# Shaping an antibody against a bacterial GCN5 family acetyltransferase

The target acetyltransferase: MWDEVLEYRVWCSPHRGAPDEADGNDYYFVFETYDAALTYARQAVGAEEPLALVLQREYIDEPEPGQFLHVRDERITEWPVEFLARPRRTDRTIPDFLAPDAPANRLDILRGVAR

The starting antibody Fv: VH: QVQLQESGPGLVKPSETLSLTCTVSGGSMRSSSVYWGWIRQPPGKGLEWIGSIYYNGNTYYNPSLKSRVTISVDTSKNQFSLKMNSMTAADTAVYYCARESRLILPINDPHAVHAFDYWGQGTLVTVSS VL: QSALTQPPSVSGAPGQRVAISCTGSSADVRAGFRVHWYQQLPRTAPKLLIYGNNNRLSGVPDRFSGSQSGTSASLVITGLQPEDEADYFCQSIDRRLKAFVFGTGTKVTVL

Predicted starting complex, target first:
Amino acid sequence: MWDEVLEYRVWCSPHRGAPDEADGNDYYFVFETYDAALTYARQAVGAEEPLALVLQREYIDEPEPGQFLHVRDERITEWPVEFLARPRRTDRTIPDFLAPDAPANRLDILRGVAR
Amino acid sequence: QVQLQESGPGLVKPSETLSLTCTVSGGSMRSSSVYWGWIRQPPGKGLEWIGSIYYNGNTYYNPSLKSRVTISVDTSKNQFSLKMNSMTAADTAVYYCARESRLILPINDPHAVHAFDYWGQGTLVTVSS
Amino acid sequence: QSALTQPPSVSGAPGQRVAISCTGSSADVRAGFRVHWYQQLPRTAPKLLIYGNNNRLSGVPDRFSGSQSGTSASLVITGLQPEDEADYFCQSIDRRLKAFVFGTGTKVTVL
Repeated sequence: MWDEVLEYRVWCSPHRGAPDEADGNDYYFVFETYDAALTYARQAVGAEEPLALVLQREYIDEPEPGQFLHVRDERITEWPVEFLARPRRTDRTIPDFLAPDAPANRLDILRGVAR
Repeated sequence: QVQLQESGPGLVKPSETLSLTCTVSGGSMRSSSVYWGWIRQPPGKGLEWIGSIYYNGNTYYNPSLKSRVTISVDTSKNQFSLKMNSMTAADTAVYYCARESRLILPINDPHAVHAFDYWGQGTLVTVSS
Repeated sequence: QSALTQPPSVSGAPGQRVAISCTGSSADVRAGFRVHWYQQLPRTAPKLLIYGNNNRLSGVPDRFSGSQSGTSASLVITGLQPEDEADYFCQSIDRRLKAFVFGTGTKVTVL
């Protein structure tokens, strides 16, 4: 689950043929839309596929296998764009996941692979 | 956390094809910040990068080996594999699978480097008649 | 050609300081850039110690440090201990070949 896409990023790798803009380091460019990021990535040598910078205002963490924690803090992470197929967070998403009667496949529902 | 384990035959005849599989556990291969690599080490010698693969199937090979190497990935099995054709005695080595991670530099955001932060235990492959 | 050169061996007594150099060709191998260091204990896989010249991974003792100057990088072990006896490899990139390159390796012996 996720709340918002803040930007799209395209990482560029000199060891994969990108221009050496930063002492041999990888670097990235920021785009407002997926289409702009994809257009750049398709024509730039050494560019990777676009990533989404994703905001989660609240989330479920699993610090130990099978132990789930509701985190009431924001998290910003880079996602493969295909992970945006996962459901947007609603007011019911976290309460339903943590409910005593949550279905056995609740993790698959959260990840958008079941309904 | 993430663990890698090589599997495959330890003996290959000259001119035949080596086929190895790496099984990844303790994490998903579908990560934007990692590549899955193969590295070899001849007995008593140094390390040679063979190639790396991204989870979407994009491959990157050492030019010295590219003509006879194929790396593939099956994310549904949490596995990636190496095939190396036309094996010779010079290819006798310990073969490692390893995770190539993009590591953010603490001072130079938005910059990063790539290093191999998790390794399998290695498997000896001997090329002998 | 596209190699990172290290001394074949260095040695020291317990408690001493040893340094391992890693030198590459300046044009195609960026030895004066970002270098990573691996420790390989006998009969084990390499272990990443330091990335980007001087960034220690979690769990790596403070006696391990890295530095860079010009076309050369160094791994320094202070307060040398018996368990530090291992092979050490540097690693960087070759921009022309678009490949990762490892150093020739250095055996550290603790006397």

The site spans strand residues (W11, D26 to Y28, V30, L51, E78, W79), loop residues (including H15, R16, D20, D23, N25, E48 and P80) and the helical E82 and F83. Antibody residues carry H: for the heavy chain or L: for the light chain, numbered sequentially along each, while target residues have no prefix. All structures and outcomes here are predictions from a structural model, plausible but untested by experiment.

## 1. What do H:Y55→K and H:R102→P do to the starting design?

The variant is predicted to bind worse. It trades an aromatic ring in CDR-H2 for a positive charge, and an arginine in CDR-H3 for a rigid proline. Neither design can be placed reliably on the target, so contacts cannot explain the difference. The start remains the current lead.

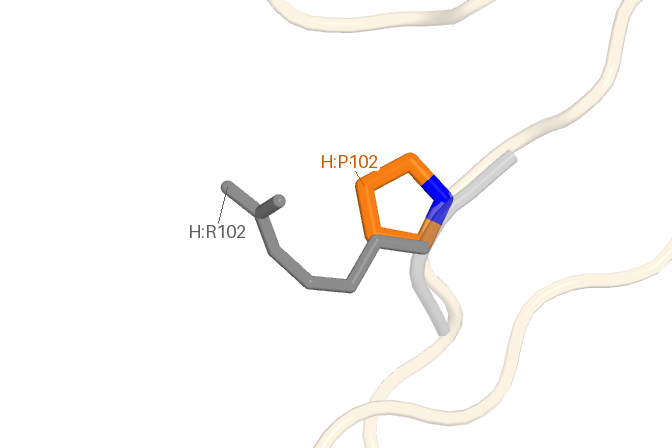
H:R102→P, with the old binder laid onto the new pose, the old side chain gray and the new one orange; target residues, blue in close-ups, are too distant to appear here. Only one of the repeated predictions is pictured each time, with dashes for its possible hydrogen bonds; a bond that most other predictions lack is treated as absent in the text.

## 2. How does a variant with H:R30→D, H:P110→M, H:A112→N and L:R30→W fare?

Predicted binding is weaker, and the start is kept. CDR-H1 and CDR-L1 each lose an arginine while CDR-H3 gains larger side chains. With the binding geometry still uncertain, the cause is unknown.

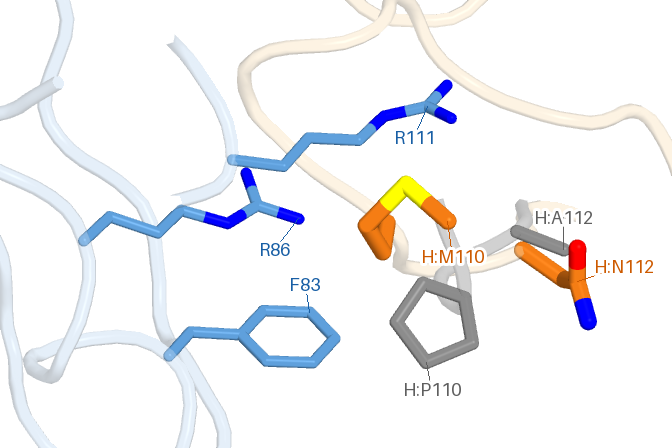
H:A112→N and H:P110→M near target F83, R86 and R111, with the old binder laid onto the new pose.

## 3. What follows from H:P110→R and L:I93→L?

The modelled interface improves greatly, making this variant the current lead. The antibody now has a defined position: H:R110 in CDR-H3 rests against Y28, and L:L93 in CDR-L3 against H15. Unlike proline, arginine has a backbone NH, which may help the loop pair with the target strand, though neither substitution is tested alone.

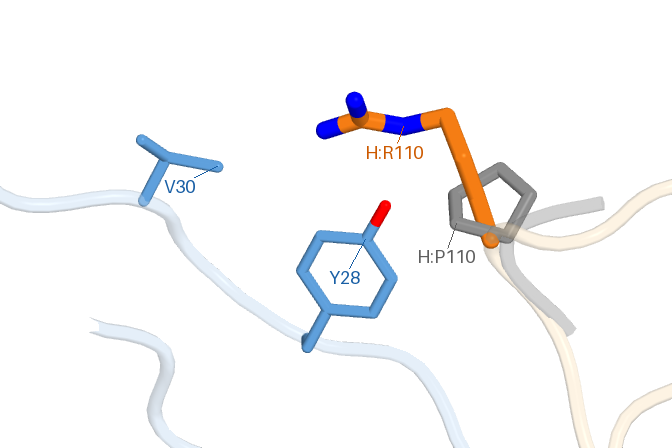
H:P110→R beside target Y28 and V30.

## 4. What happens with H:R30→V, H:I104→L and H:N108→V?

This variant is expected to be a stronger binder and becomes the current lead. H:30 in CDR-H1 exchanges a salt bridge with E82 for nonpolar contact with F83. In CDR-H3, H:104 stays against W11, and H:108 still has no lasting partner.

H:S32 now meets L51 and P80 and hydrogen-bonds to the E78 backbone. That closer fit may outweigh the losses, which include the H:R102 salt bridge to E78.

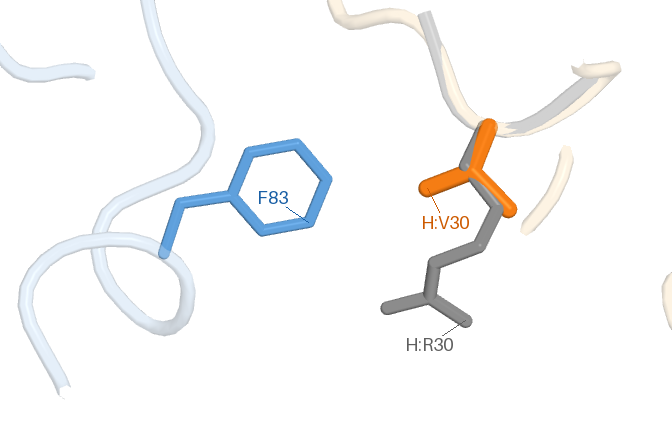
H:R30→V beside target F83, with the old binder laid onto the new pose.

## 5. What is the effect of H:R102→F with H:A112→V?

Predicted binding is much weaker, and the variant is dropped. In the current lead, H:R102 lies against W11 and forms salt bridges with D26 and E48, while H:A112 touches W11 and pairs with the D26 backbone. The variant has no reliable placement. Phenylalanine cannot complement those acids, and branched valine may crowd the backbone pairing.

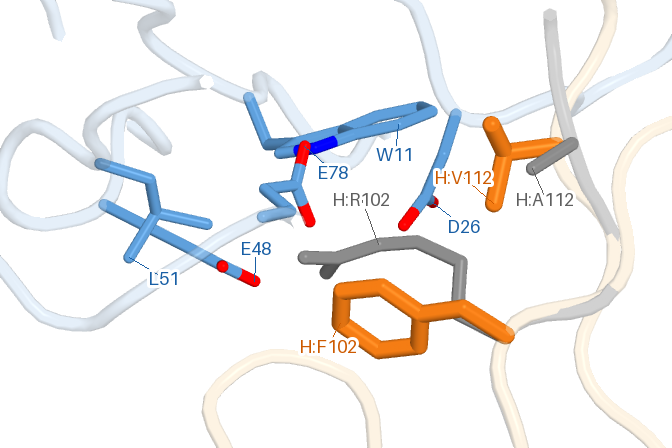
H:R102→F and H:A112→V laid onto the earlier pose, near target W11, D26 and E48.

## 6. How do H:V30→A, H:Y35→R and H:R102→L play out?

The modelled interface deteriorates sharply, leaving no dependable pose. Leucine cannot make the salt bridges of H:R102, and alanine offers F83 less surface. H:Y35 in CDR-H1 leans on R16 and hydrogen-bonds to E48 in the current lead, so an arginine there might repel R16.

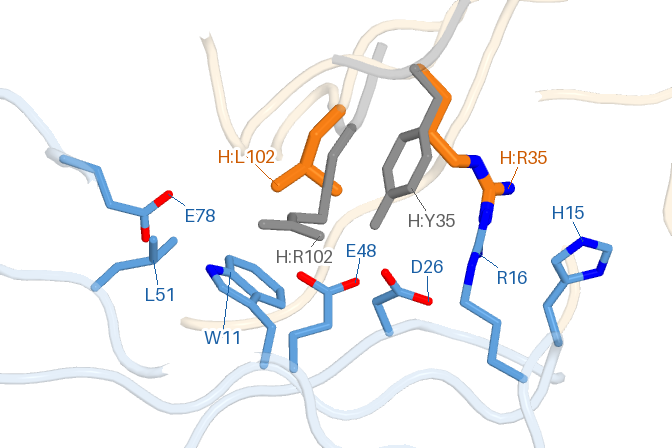
H:R102→L and H:Y35→R laid onto the earlier pose, near target W11, R16, D26 and E48.

## 7. What comes of H:H114→Y, L:A31→Y, L:G32→H and L:R34→E?

The variant is predicted to bind far worse. H:114 in CDR-H3 leaves D26 for H15 and E48. In CDR-L1, L:Y31 reaches D23 and G24, but L:H32 has no steady partner, and the charge reversal at L:34 removes a salt bridge with D23 and a hydrogen bond to N25. Glutamate probably suits this acidic loop poorly, although the loss at D26 could matter as much.

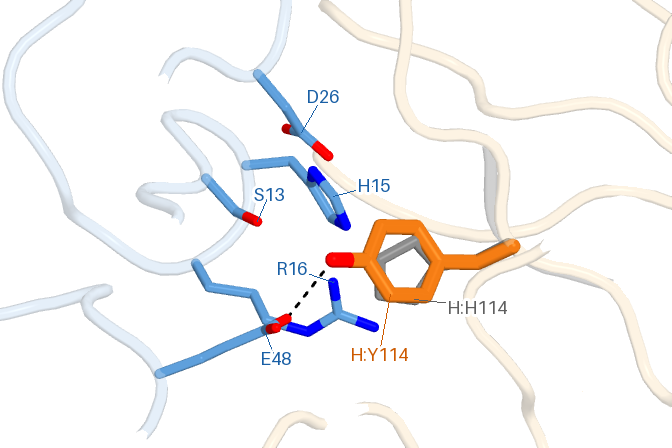
H:H114→Y among target H15, R16, D26 and E48, with the old binder laid onto the new pose.

## 8. What about H:Y35→P, H:R110→S, H:A112→H and H:V113→G?

A much weaker binder is expected, and its position on the target is unresolved. In the current lead, H:R110 and H:A112 form backbone hydrogen bonds with Y28 and D26, and H:V113 grazes N25. A bulky histidine and a flexible glycine could unsettle this pairing, while proline cannot reproduce the H:Y35 contacts with R16 and E48.

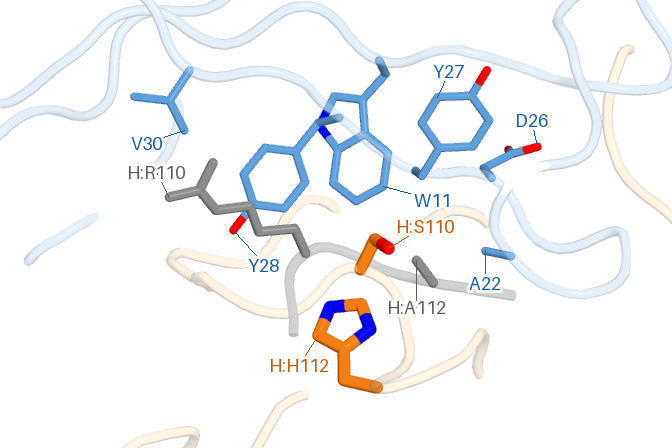
H:R110→S and H:A112→H with target W11, D26, Y27 and Y28.

## 9. Where do H:V30→L, H:Y35→F, H:R110→F and L:G32→K take the design?

Predicted binding is far weaker, though many contacts survive. H:L30 keeps F83, H:F110 keeps its packing and backbone bond with Y28, and L:K32 settles against D23. H:F35 stays on R16 but lacks the hydroxyl that bonds to E48.

Elsewhere, L:R34 loses its polar bonds to D23 and N25, and H:R102 its packing against D26. These indirect losses may contribute, but they do not clearly explain so large a drop.

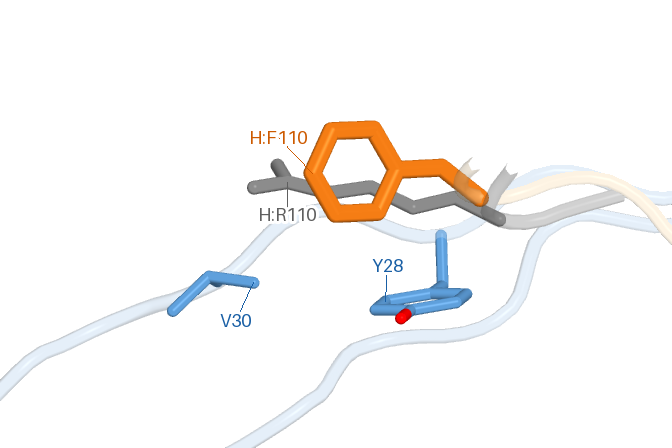
H:R110→F beside target Y28 and V30.

## 10. What changes with H:Y35→N, H:Y55→H and L:L93→E?

Predicted binding is about the same, so the current lead stays. H:N35 hydrogen-bonds to R16 and L:E93 to H15, replacing packing with polar contacts. H:35 lets go of E48, and H:55 of P80 and E82. New contacts from H:Y54 and H:Y60 to R16 may help compensate.

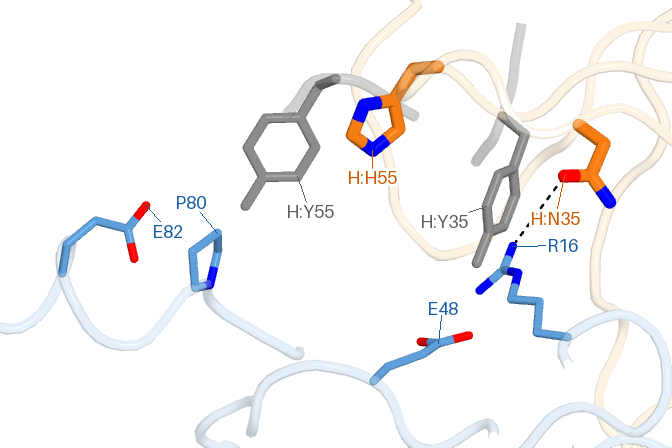
H:Y35→N and H:Y55→H with target R16, E48, P80 and E82.

## 11. How does the interface respond to H:V30→S, H:R102→K, H:D109→P and L:F100→H?

The modelled interface deteriorates. H:K102 retains W11 and the E48 salt bridge but loses D26, suggesting that lysine cannot span these acids as arginine's broad guanidinium group does. L:100 and H:W49 also lose contact with H15, so the blame may be shared. H:S30 still meets F83, and H:109 has no stable contact before or after.

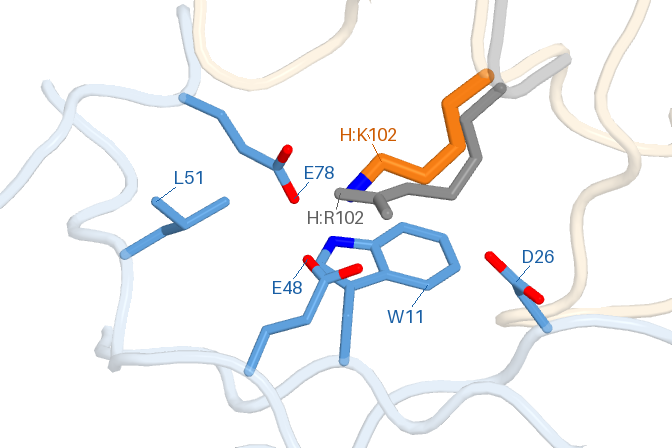
H:R102→K among target W11, D26, E48, L51 and E78.

## 12. What results from H:V30→S, H:S32→H and H:R110→I?

This combination is predicted to bind worse. H:H32 keeps L51 but shifts from E78 and P80 to E49 and the P50 backbone, while H:S30 leaves F83. H:I110 touches Y28 without the backbone hydrogen bond. Either the rearranged CDR-H1 contacts or the looser strand pairing could be responsible.

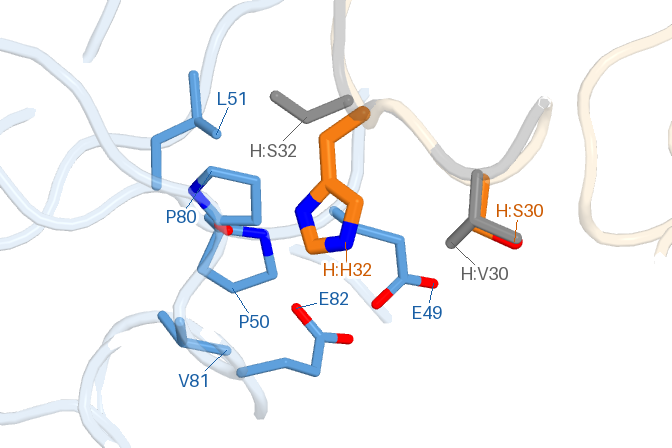
H:S32→H and H:V30→S near target E49, P50, L51 and P80, with the old binder laid onto the new pose.

## 13. What do H:V30→S, H:Y35→F and L:R34→S bring?

The variant is expected to bind about as well as the current lead, which is retained. L:S34 gives up the D23 salt bridge, but bonds to D23 backbone to backbone and still hydrogen-bonds to N25. H:F35 keeps R16 without E48, and H:S30 only brushes P80. In this setting, the L:34 charge and the H:35 hydroxyl both appear dispensable.

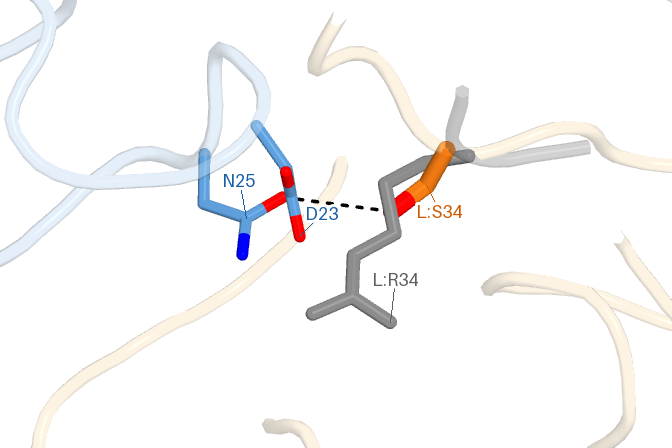
L:R34→S beside target D23 and N25.

## 14. How do H:Y35→D, H:E100→Y and H:L104→Y affect the design?

The modelled interface deteriorates markedly despite new bonds. H:D35 forms a salt bridge with R16 and a hydrogen bond to H15, and H:Y104 adds a hydrogen bond to E78 while keeping W11. However, H:100 trades its own R16 salt bridge for contact with H15, and CDR-H1 loses contacts with L51, E78 and F83. The rearrangement seems to cost more than the new bonds return.

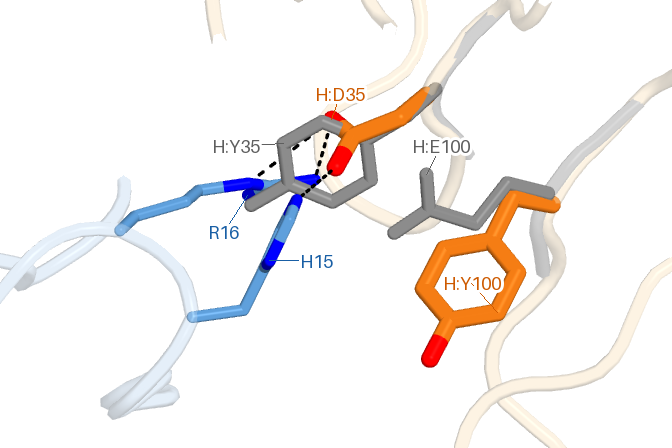
H:Y35→D and H:E100→Y near target H15 and R16, with the old binder laid onto the new pose.

## 15. What happens with H:S32→V, H:D109→P, L:F33→K and L:F100→H?

Predicted binding is stronger, and this variant becomes the current lead. H:V32 gives up serine's hydrogen bond but nestles against L51, E78 and P80. L:K33 reaches the acidic D23, where phenylalanine had no steady partner, and H:Y60 gains a hydrogen bond to R16. H:P109 makes no lasting contact, L:100 leaves H15, H:V30 leaves F83, and H:Y55 leaves P80 and E82.

Since H:D109→P and L:F100→H also occur in variant 11, the valine and lysine are the likelier contributors, though neither is isolated.

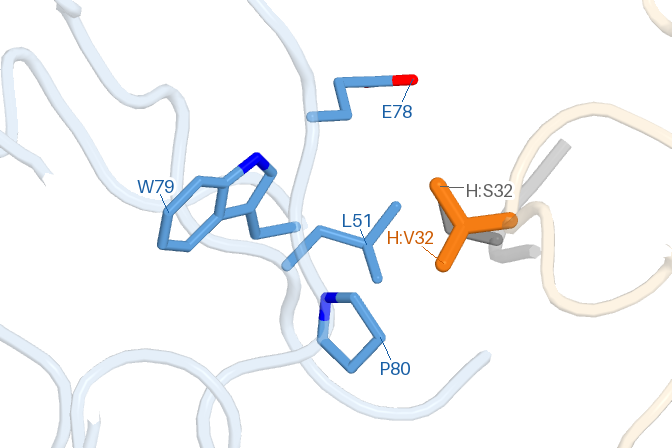
H:S32→V among target L51, E78, W79 and P80.

## Which design comes out best?

Variant 15 is predicted to bind far better than the start, with a confidently modelled interface. It carries H:R30→V, H:S32→V, H:I104→L, H:N108→V, H:D109→P, H:P110→R, L:F33→K, L:I93→L and L:F100→H.

Its sequence: VH: QVQLQESGPGLVKPSETLSLTCTVSGGSMVSVSVYWGWIRQPPGKGLEWIGSIYYNGNTYYNPSLKSRVTISVDTSKNQFSLKMNSMTAADTAVYYCARESRLLLPIVPRHAVHAFDYWGQGTLVTVSS VL: QSALTQPPSVSGAPGQRVAISCTGSSADVRAGKRVHWYQQLPRTAPKLLIYGNNNRLSGVPDRFSGSQSGTSASLVITGLQPEDEADYFCQSLDRRLKAHVFGTGTKVTVL

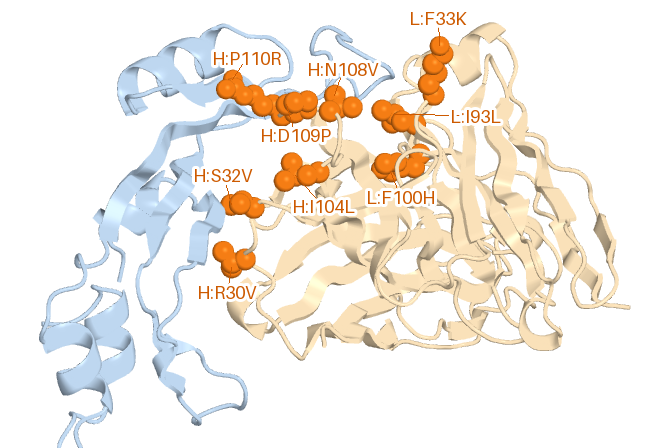
The final complex, with the target pale blue, the binder pale orange and side chains that differ from the start as orange spheres.

## What does this target want from a binder?

The predictions favor a CDR-H3 that pairs its backbone with Y28 and D26, using arginine at H:110 and a small alanine at H:112. They also favor arginine at H:102 to span D26 and E48, leucine at H:104 against W11, and histidines at H:111 and H:114 to hydrogen-bond with N25 and D26.

Around that core, the best model places a compact nonpolar side chain at H:32 against L51 and P80, hydrogen-bonding groups at H:35 and H:60 beside R16, and L:L93 and L:K98 against H15. Basic residues at L:33, L:34 and L:95 face D23 and D20, although serine appears tolerable at L:34. Contacts with E82 and F83 seem optional.

The predictions discourage replacing H:R102 or H:R110, enlarging H:A112, putting a charge or proline at H:35, and placing an acid at L:34. Because every variant combines substitutions, each of these preferences remains an inference.